Interviewer: The target is the cell division protein BolA, from Gammaproteobacteria: MEIDDVKNLIVRQVPDAEIYVQGEGCNFSVDVISESFSGISKLNRQKKVLSAIKDQLATGEIHAMSVKAFTPEEWKALTLVSIQ

The starting nanobody is: QVQLQESGGGLVQAGGSLRLSCAASGRTSDIVIMGWFRQAPGKEREFVAAIELLVGVLKYVDSVKGRFTISRDNSKNTVYLEMNSLKPEDTAVYYCGADTDLYYVSFDEPAFDYWGQGTQVTVSS

Here is the predicted structure of the unmutated complex.
């Protein structure tokens, strides 16, 4: 699978998301930023993102995925620390 | 921190059926994958089946597809392996395993952190 394919799958499930994808072949790392994660537990954020690629996990088109899900506020706080 | 207890093994004739159960206890909220490996005498342990508990993805080794079914109860603390059309080649100790890494999901080689003691399945010809 290509990085853009992973991005497009996740956008279907989280339409307002800003998505950063790294990886190659069938192993990917994603950061997903969406206001829709506000008030949602880490577990339920994981479920929402993983549900977008459930079929690809089942077929083996994706073998492994690292998922980190943030609100825009959480992402901004992390970015500000990195700049400093 | 997670304990796994298998049950349901036994002796069965070829063509028969068995149902294995694996009950998890302890810090079960951390479990993201549960599954089954088996080890025949003189052979390496081999993957049989797994279920990813967040979104319900199932995986089977090719040799058991169509014959074995992995499932869970609604609590997500118990996983079952329905074994149908059993063959002598299915004879092994069956181990339940669990993976607890929330942020990383891998199915190509499940890495279980916790293991049960195993249950013997013997299929007579």
């Amino acid at each position: 699978m290509e990085i853009d394919d992973v991005k497009n799958l996740i956008v279907r499930q989280v339409p307002d998301a800003e998505i950063y994808v790294q990886g190659e072949g069938c192993n990917f790392s994603v950061d997903v930023i969406s206001e829709s994660f506000s008030g949602i537990s880490k577990l339920n954020r994981q479920k929402k993102v993983l549900s977008a690629i459930k079929d690809q996990l089942a077929t083996g088109e994706i073998h492994a995925m690292s998922v980190k899900a943030f609100t825009p506020e959480e992402w901004k706080a992390l970015t500000l620390v990195s700049i400093q | 921190q997670v304990q796994l207890q298998e049950s349901g093994g036994g002796l069965v004739q070829a063509g028969g059926s068995l149902r294995l159960s694996c009950a998890a206890s302890g810090r079960t909220s951390d479990i993201v994958i549960m599954g089954w490996f088996r080890q025949a005498p003189g052979k390496e342990r081999e993957f049989v089946a797994a279920i990813e508990l967040l979104v319900g993805v199932l995986k089977y080794v090719d040799s058991v597809k169509g014959r074995f079914t992995i499932s869970r109860d609604n609590s997500k603390n118990t996983v079952y392996l329905e074994m149908n059309s059993l063959k002598p080649e299915d004879t092994a100790v069956y181990y339940c395993g669990a993976d607890t890494d929330l942020y990383y999901v891998s199915f190509d080689e499940p890495a279980f952190d916790y293991w049960g003691q195993g249950t013997q399945v013997t299929v007579s010809s």

Every structure and binding outcome here comes from computation, not from experiment.

With each chain numbered sequentially, how is binding affected by S106N+F112Y in the nanobody?

Designer: Positively, in the prediction, so this becomes the working design. In CDR3, Ser106 only grazes target His63 and Ala64, whereas Asn106 packs against Ala64. Binder position 112 makes no steady contact either way. Nearby, binder Tyr104 gains target Met65, though contacts with target Leu43 and His63 loosen. Neither mutation can take sole credit.

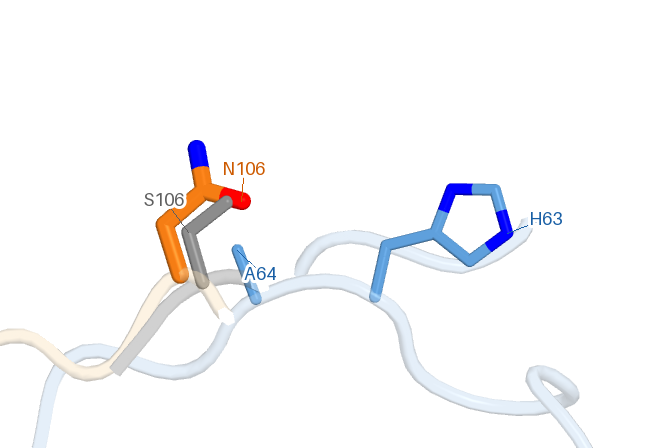
S106N beside target His63 and Ala64, with the old side chain gray, the new one orange and target residues blue. Each close-up shows one of several predicted models, with close polar atoms joined by dashes; the text goes by what most predictions agree on, which may be fewer bonds.

Interviewer: Does Y103G+D108G favour or disfavour binding?

Designer: It disfavours predicted binding. The two CDR3 glycines make backbone hydrogen bonds, to target Val67 and His63 respectively. But Tyr103's packing against target Gln46 disappears, and binder Leu102 loses Gln46 too. Backbone pairing apparently can't replace those contacts.

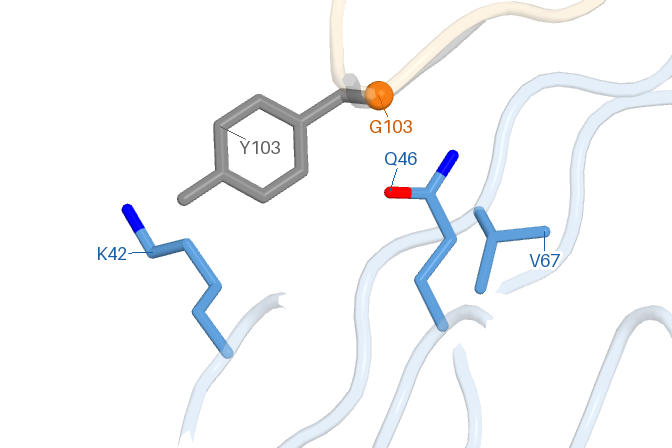
Y103G with target Lys42, Gln46 and Val67.

Interviewer: Does the L58T+L102V mutant bind less or more avidly than the working design?

Designer: Far less avidly, by prediction, with no reliable bound arrangement. Binder Leu58 has no steady target contact, while Leu102 lies against target Lys42 and Gln46. A shorter valine may not reach them, although L58T could also unsettle CDR2.

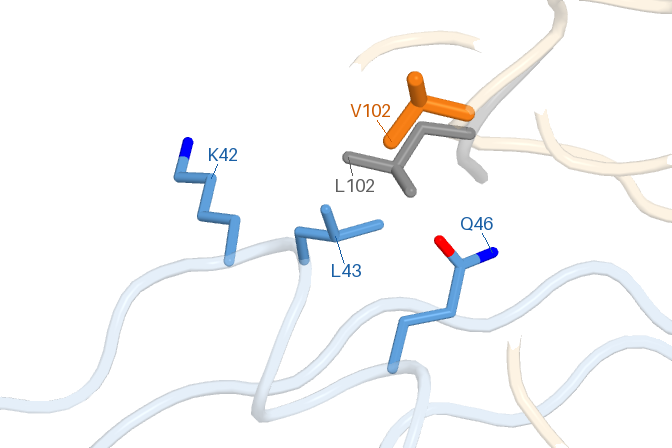
L102V with target Lys42, Leu43 and Gln46.

Interviewer: How is binding affected by D113E?

Designer: Very positively, as computed, and the mutation is carried forward. Neither acid at this CDR3 position steadily touches the target. Elsewhere, binder Leu54, Val55 and Val105 gain packing against target Leu43, Lys47 and Leu57 respectively, while target His63 loses its backbone bond to binder Phe107 and its packing with Asp108. The longer side chain may reseat the loop indirectly.

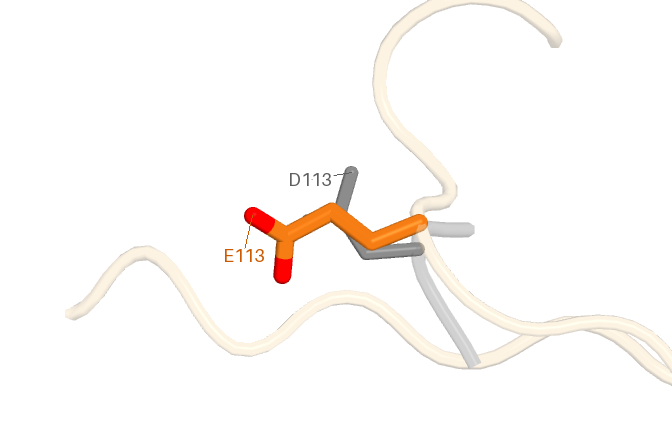
D113E, with no target residue close enough to draw.

Interviewer: Does V32T+M34V favour or disfavour binding?

Designer: It strongly disfavours modelled binding. Neither CDR1 position holds the target, before or after. Yet binder Leu54, Leu102 and Val105 lose target Leu43, Lys42 and Leu50 respectively, as the earlier His63 contacts return. The support beneath the binding loops may be altered.

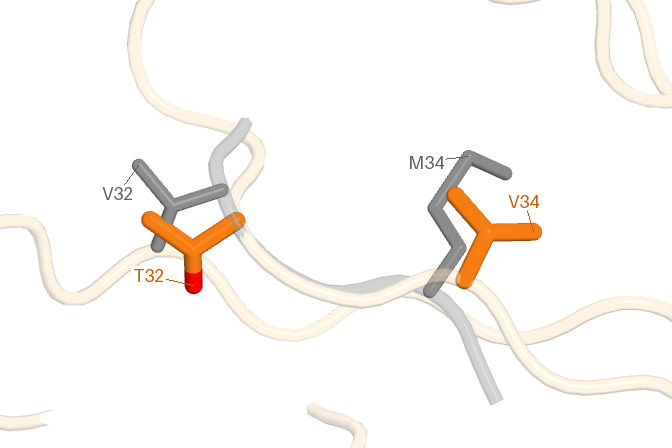
V32T+M34V, with no target residue close enough to draw.

Interviewer: Is V55I+D108W a less or more avid binder?

Designer: Far less avid, the prediction says. In CDR2, Val55 nestles among target Lys47, Leu50, Ser51 and Lys54, and isoleucine loses Lys47. Trp108 packs against target His63, where Asp108 currently makes a hydrogen bond. Added bulk or the lost bond could be responsible.

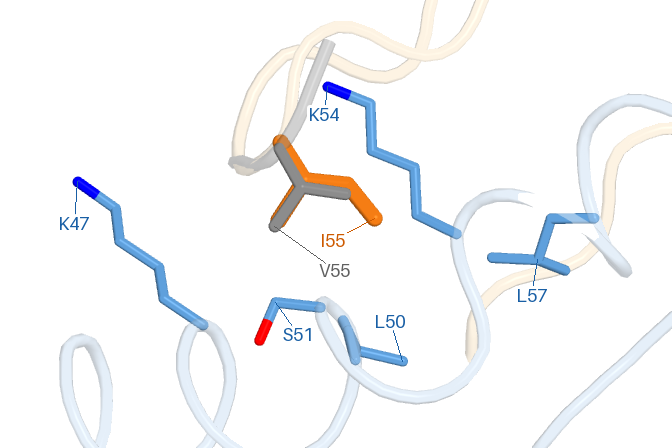
V55I with target Lys47, Leu50, Ser51 and Lys54.

Interviewer: How does V55T+D108A affect binding?

Designer: Very negatively in the model, which finds no convincing complex. Threonine resembles valine in shape but would bring a hydroxyl near the target's nonpolar Leu50. Alanine can't reproduce Asp108's hydrogen bond to target His63. Either could matter.

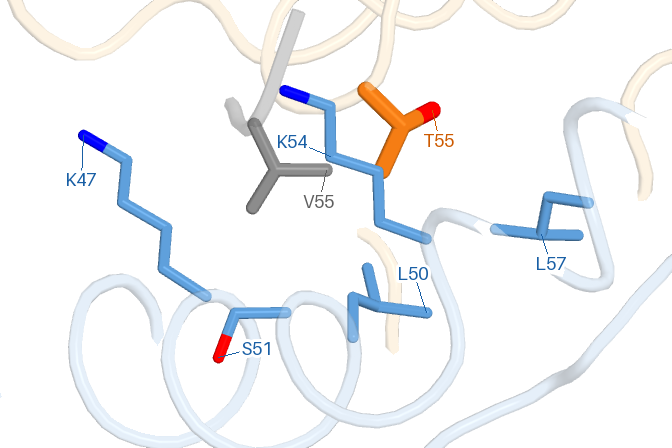
V55T with target Lys47, Leu50, Ser51 and Lys54.

Interviewer: Does Y104S favour or disfavour binding?

Designer: It is predicted to do neither, and Tyr104 stays. Tyrosine lies along Ala64, Met65 and Ser66 of a target strand. Serine only brushes the last two, while binder Tyr103 gains a backbone hydrogen bond to Ser66. That bond may offset the lost packing, or the ring may contribute little.

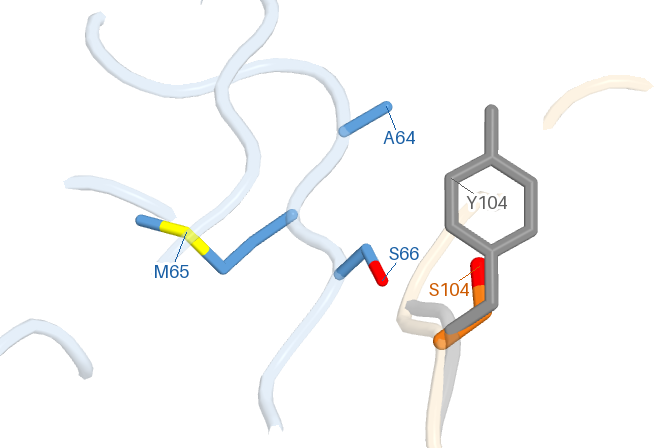
Y104S with target Ala64, Met65 and Ser66.

Interviewer: Does L54W+V57M bind less or more avidly?

Designer: Much less avidly, as modelled, and its placement is uncertain. These CDR2 residues rest on the target's helical face: Leu54 against target Leu43, Lys47 and Leu50, and Val57 against target Lys54, Leu57 and Ala58. Both replacements are hydrophobic but larger, so crowding is plausible.

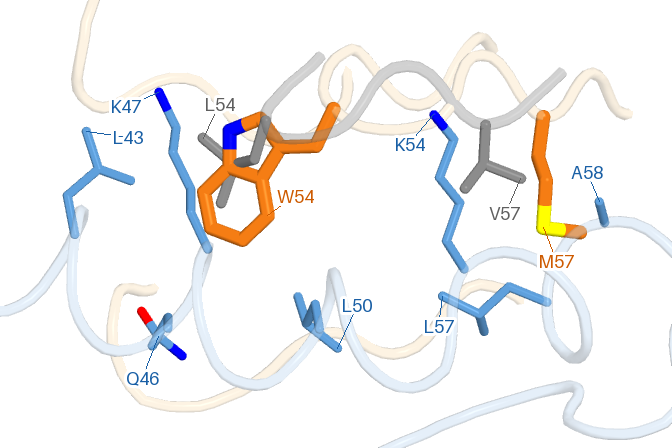
L54W+V57M with target Leu43, Lys47, Leu50, Lys54, Leu57 and Ala58.

Interviewer: How is binding affected by V105L+D108Q?

Designer: Very negatively, by prediction, with no dependable complex. Val105 pairs its backbone with target Met65 while its side chain meets target Leu50 and Leu57. Valine suits an extended strand, and leucine may overfill that space. Gln108 also removes a charge beside target His63, so the cause isn't isolated.

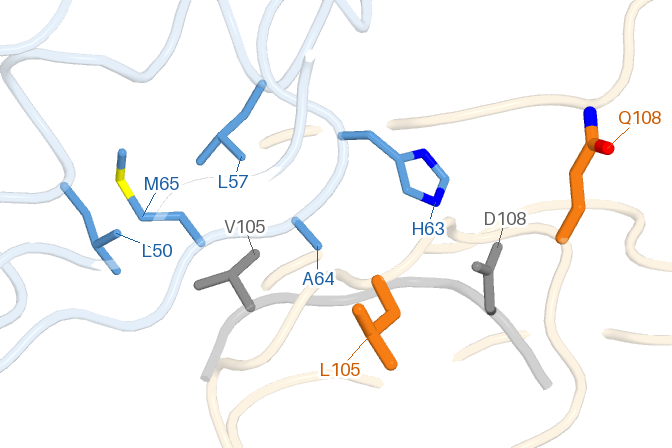
V105L+D108Q laid onto the earlier design's pose, with target Leu50, Leu57, His63 and Met65.

Interviewer: Does L54I+L102R favour or disfavour binding?

Designer: It heavily disfavours computed binding, leaving no trustworthy pose. Both leucines touch target Leu43, and Leu102 also meets target Lys42 and Gln46. Arginine would put positive charge near that lysine, and isoleucine's earlier branch may fit the helix less well.

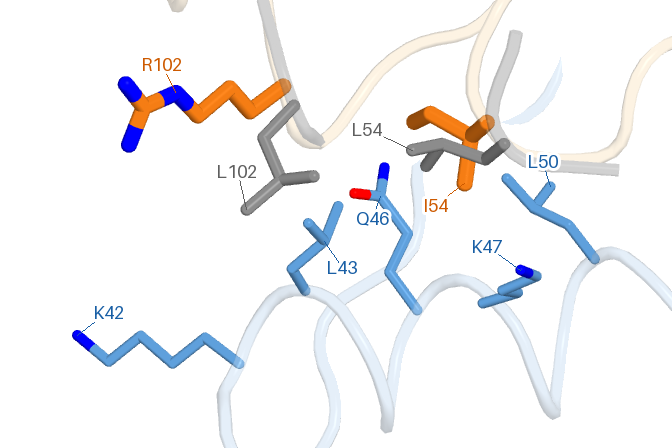
L54I+L102R with target Lys42, Leu43, Gln46, Lys47 and Leu50.

Interviewer: Does the K59L mutant bind less or more avidly?

Designer: Less avidly, in the prediction. Lys59 in CDR2 donates a hydrogen bond to the backbone of target Leu57. Leucine's side chain has no donor and merely skims target Leu57 and Ala58, which probably explains the loss.

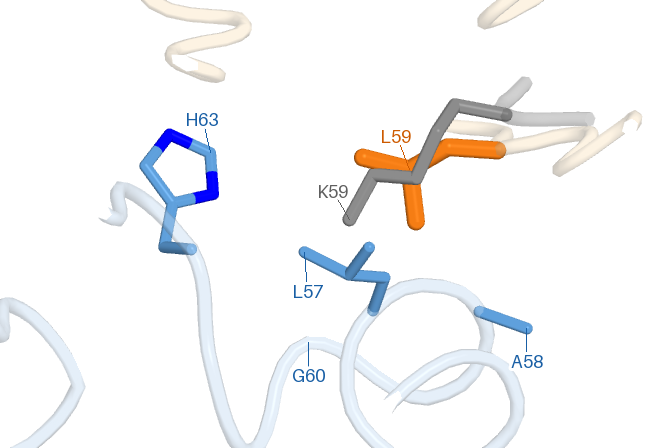
K59L with target Leu57, Ala58, Gly60 and His63.

Interviewer: How does V55N+K59L affect binding?

Designer: Very negatively, as computed, with no settled pose. It fares worse than K59L alone, which points to an added cost from Asn55. As with threonine, a polar group may be unwelcome against target Leu50 and the neighbouring lysines' hydrocarbon stems.

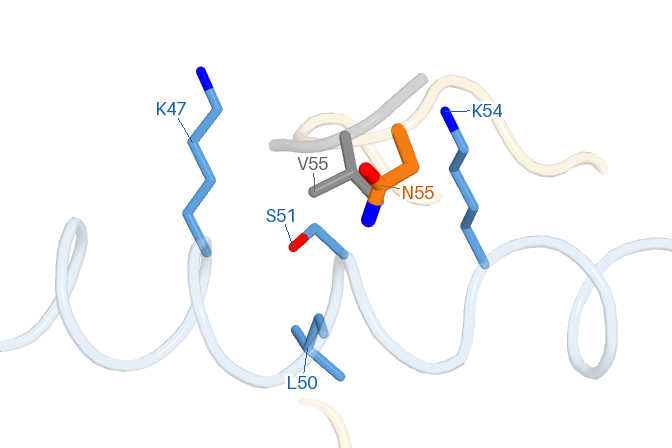
V55N with target Lys47, Leu50, Ser51 and Lys54.

Interviewer: Does Y103G+Y104Q favour or disfavour binding?

Designer: It strongly disfavours predicted binding. Gly103 keeps the backbone bond to target Val67 but loses Gln46, and Gln104 retains only target Ser66. Since serine is tolerated at binder position 104 and both Gly103 mutants decline, I suspect glycine's flexibility and missing ring, though glutamine may contribute.

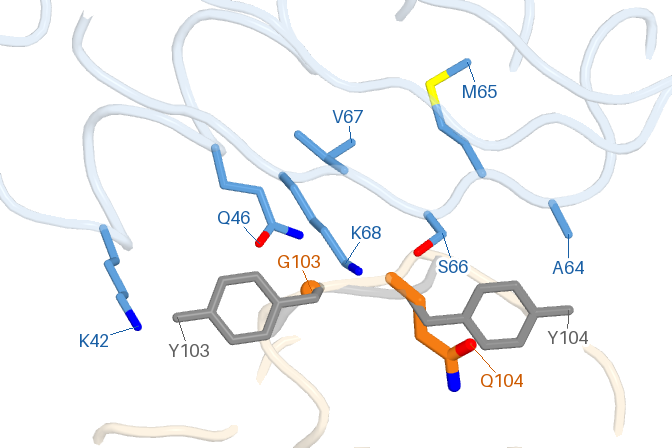
Y103G+Y104Q with target Gln46, Ala64, Met65, Ser66 and Val67.

Interviewer: Is Y103K+V105A less or more avid than the working design?

Designer: Far less avid, according to the model, which cannot place it reliably. Lys103 replaces the ring beside target Gln46 with a flexible, charged chain. Ala105 is probably too short to span target Leu50 and Leu57.

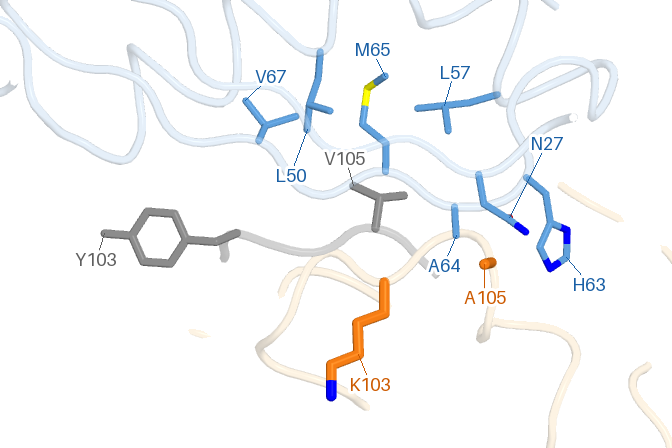
Y103K+V105A laid onto the earlier design's pose, with target Leu50, Leu57, Met65 and Val67.

Interviewer: How is binding affected by E52Y+V57I?

Designer: It isn't, really, in the prediction, so the working design stands. In CDR2, Tyr52 packs against target Leu50, which Glu52 hardly reaches, and Ile57 keeps valine's partners. However, binder Leu54 and Val55 both lose Leu50, and Val55 loses target Ser51. The ring may simply displace existing packing.

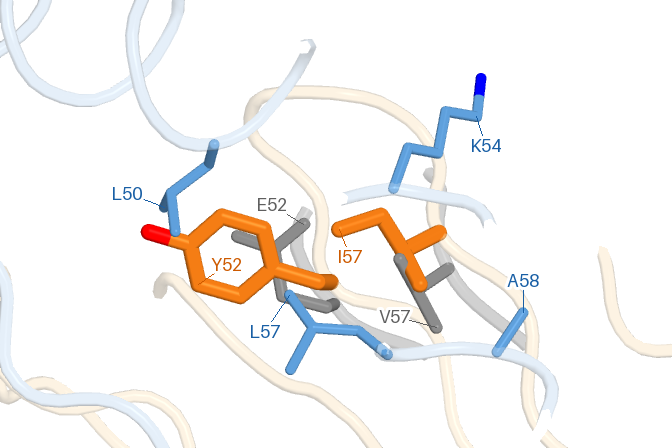
E52Y+V57I with target Leu50, Lys54, Leu57 and Ala58.

Interviewer: Does V32T+V57I favour or disfavour binding?

Designer: It favours predicted binding, and both mutations are kept. Thr32, like valine, makes no steady target contact, and Ile57 meets the same target Lys54, Leu57 and Ala58, so the contacts don't explain the gain. The result does suggest that the V32T+M34V loss comes from M34V or that particular pairing.

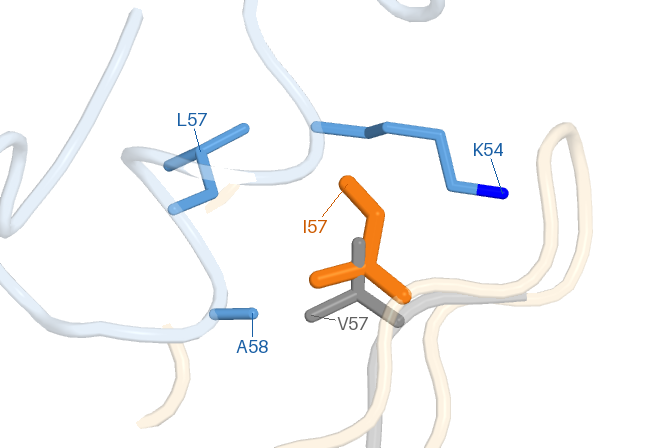
V57I with target Lys54, Leu57 and Ala58.

Interviewer: Which design is best overall?

Designer: The one carrying V32T+V57I+S106N+F112Y+D113E, with a confidently modelled interface and far better predicted binding than the start: QVQLQESGGGLVQAGGSLRLSCAASGRTSDITIMGWFRQAPGKEREFVAAIELLVGILKYVDSVKGRFTISRDNSKNTVYLEMNSLKPEDTAVYYCGADTDLYYVNFDEPAYEYWGQGTQVTVSS

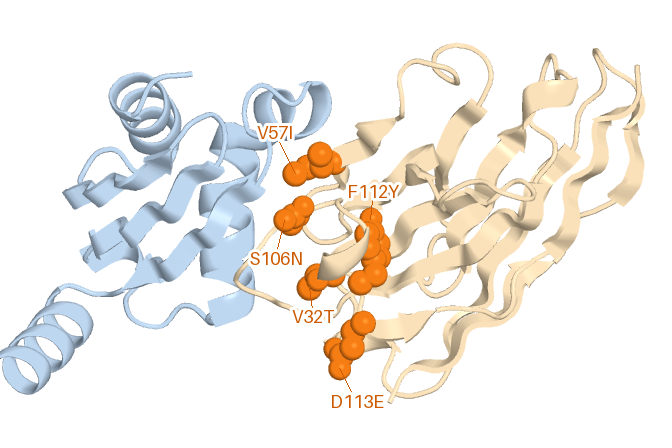
The whole final complex, with the target pale blue, the binder pale orange and side chains that differ from the start as orange spheres.

Interviewer: What does this target want from a binder?

Designer: The predictions favour a CDR3 that pairs with the target's strand, through backbone bonds from binder Tyr103 and Val105 to target Val67 and Met65. They prefer leucine at binder position 102 and an aromatic ring at 103, both against target Gln46, and valine at 105 against target Leu50 and Leu57. Binder position 104 tolerates serine, while Asn106 and Asp108 are retained beside target Ala64 and His63.

Along the helical face, they favour moderately sized aliphatic residues in CDR2: Leu54, Val55 and valine or isoleucine at 57. Lysine outperforms leucine at binder position 59, and glutamate outperforms aspartate at 113, apparently indirectly.

They discourage polar groups at binder position 55, a bulky ring at 54, glycine at 103, positive charge at 102 or 103, and resizing 105. Those cautions come from paired mutations, so each remains an inference.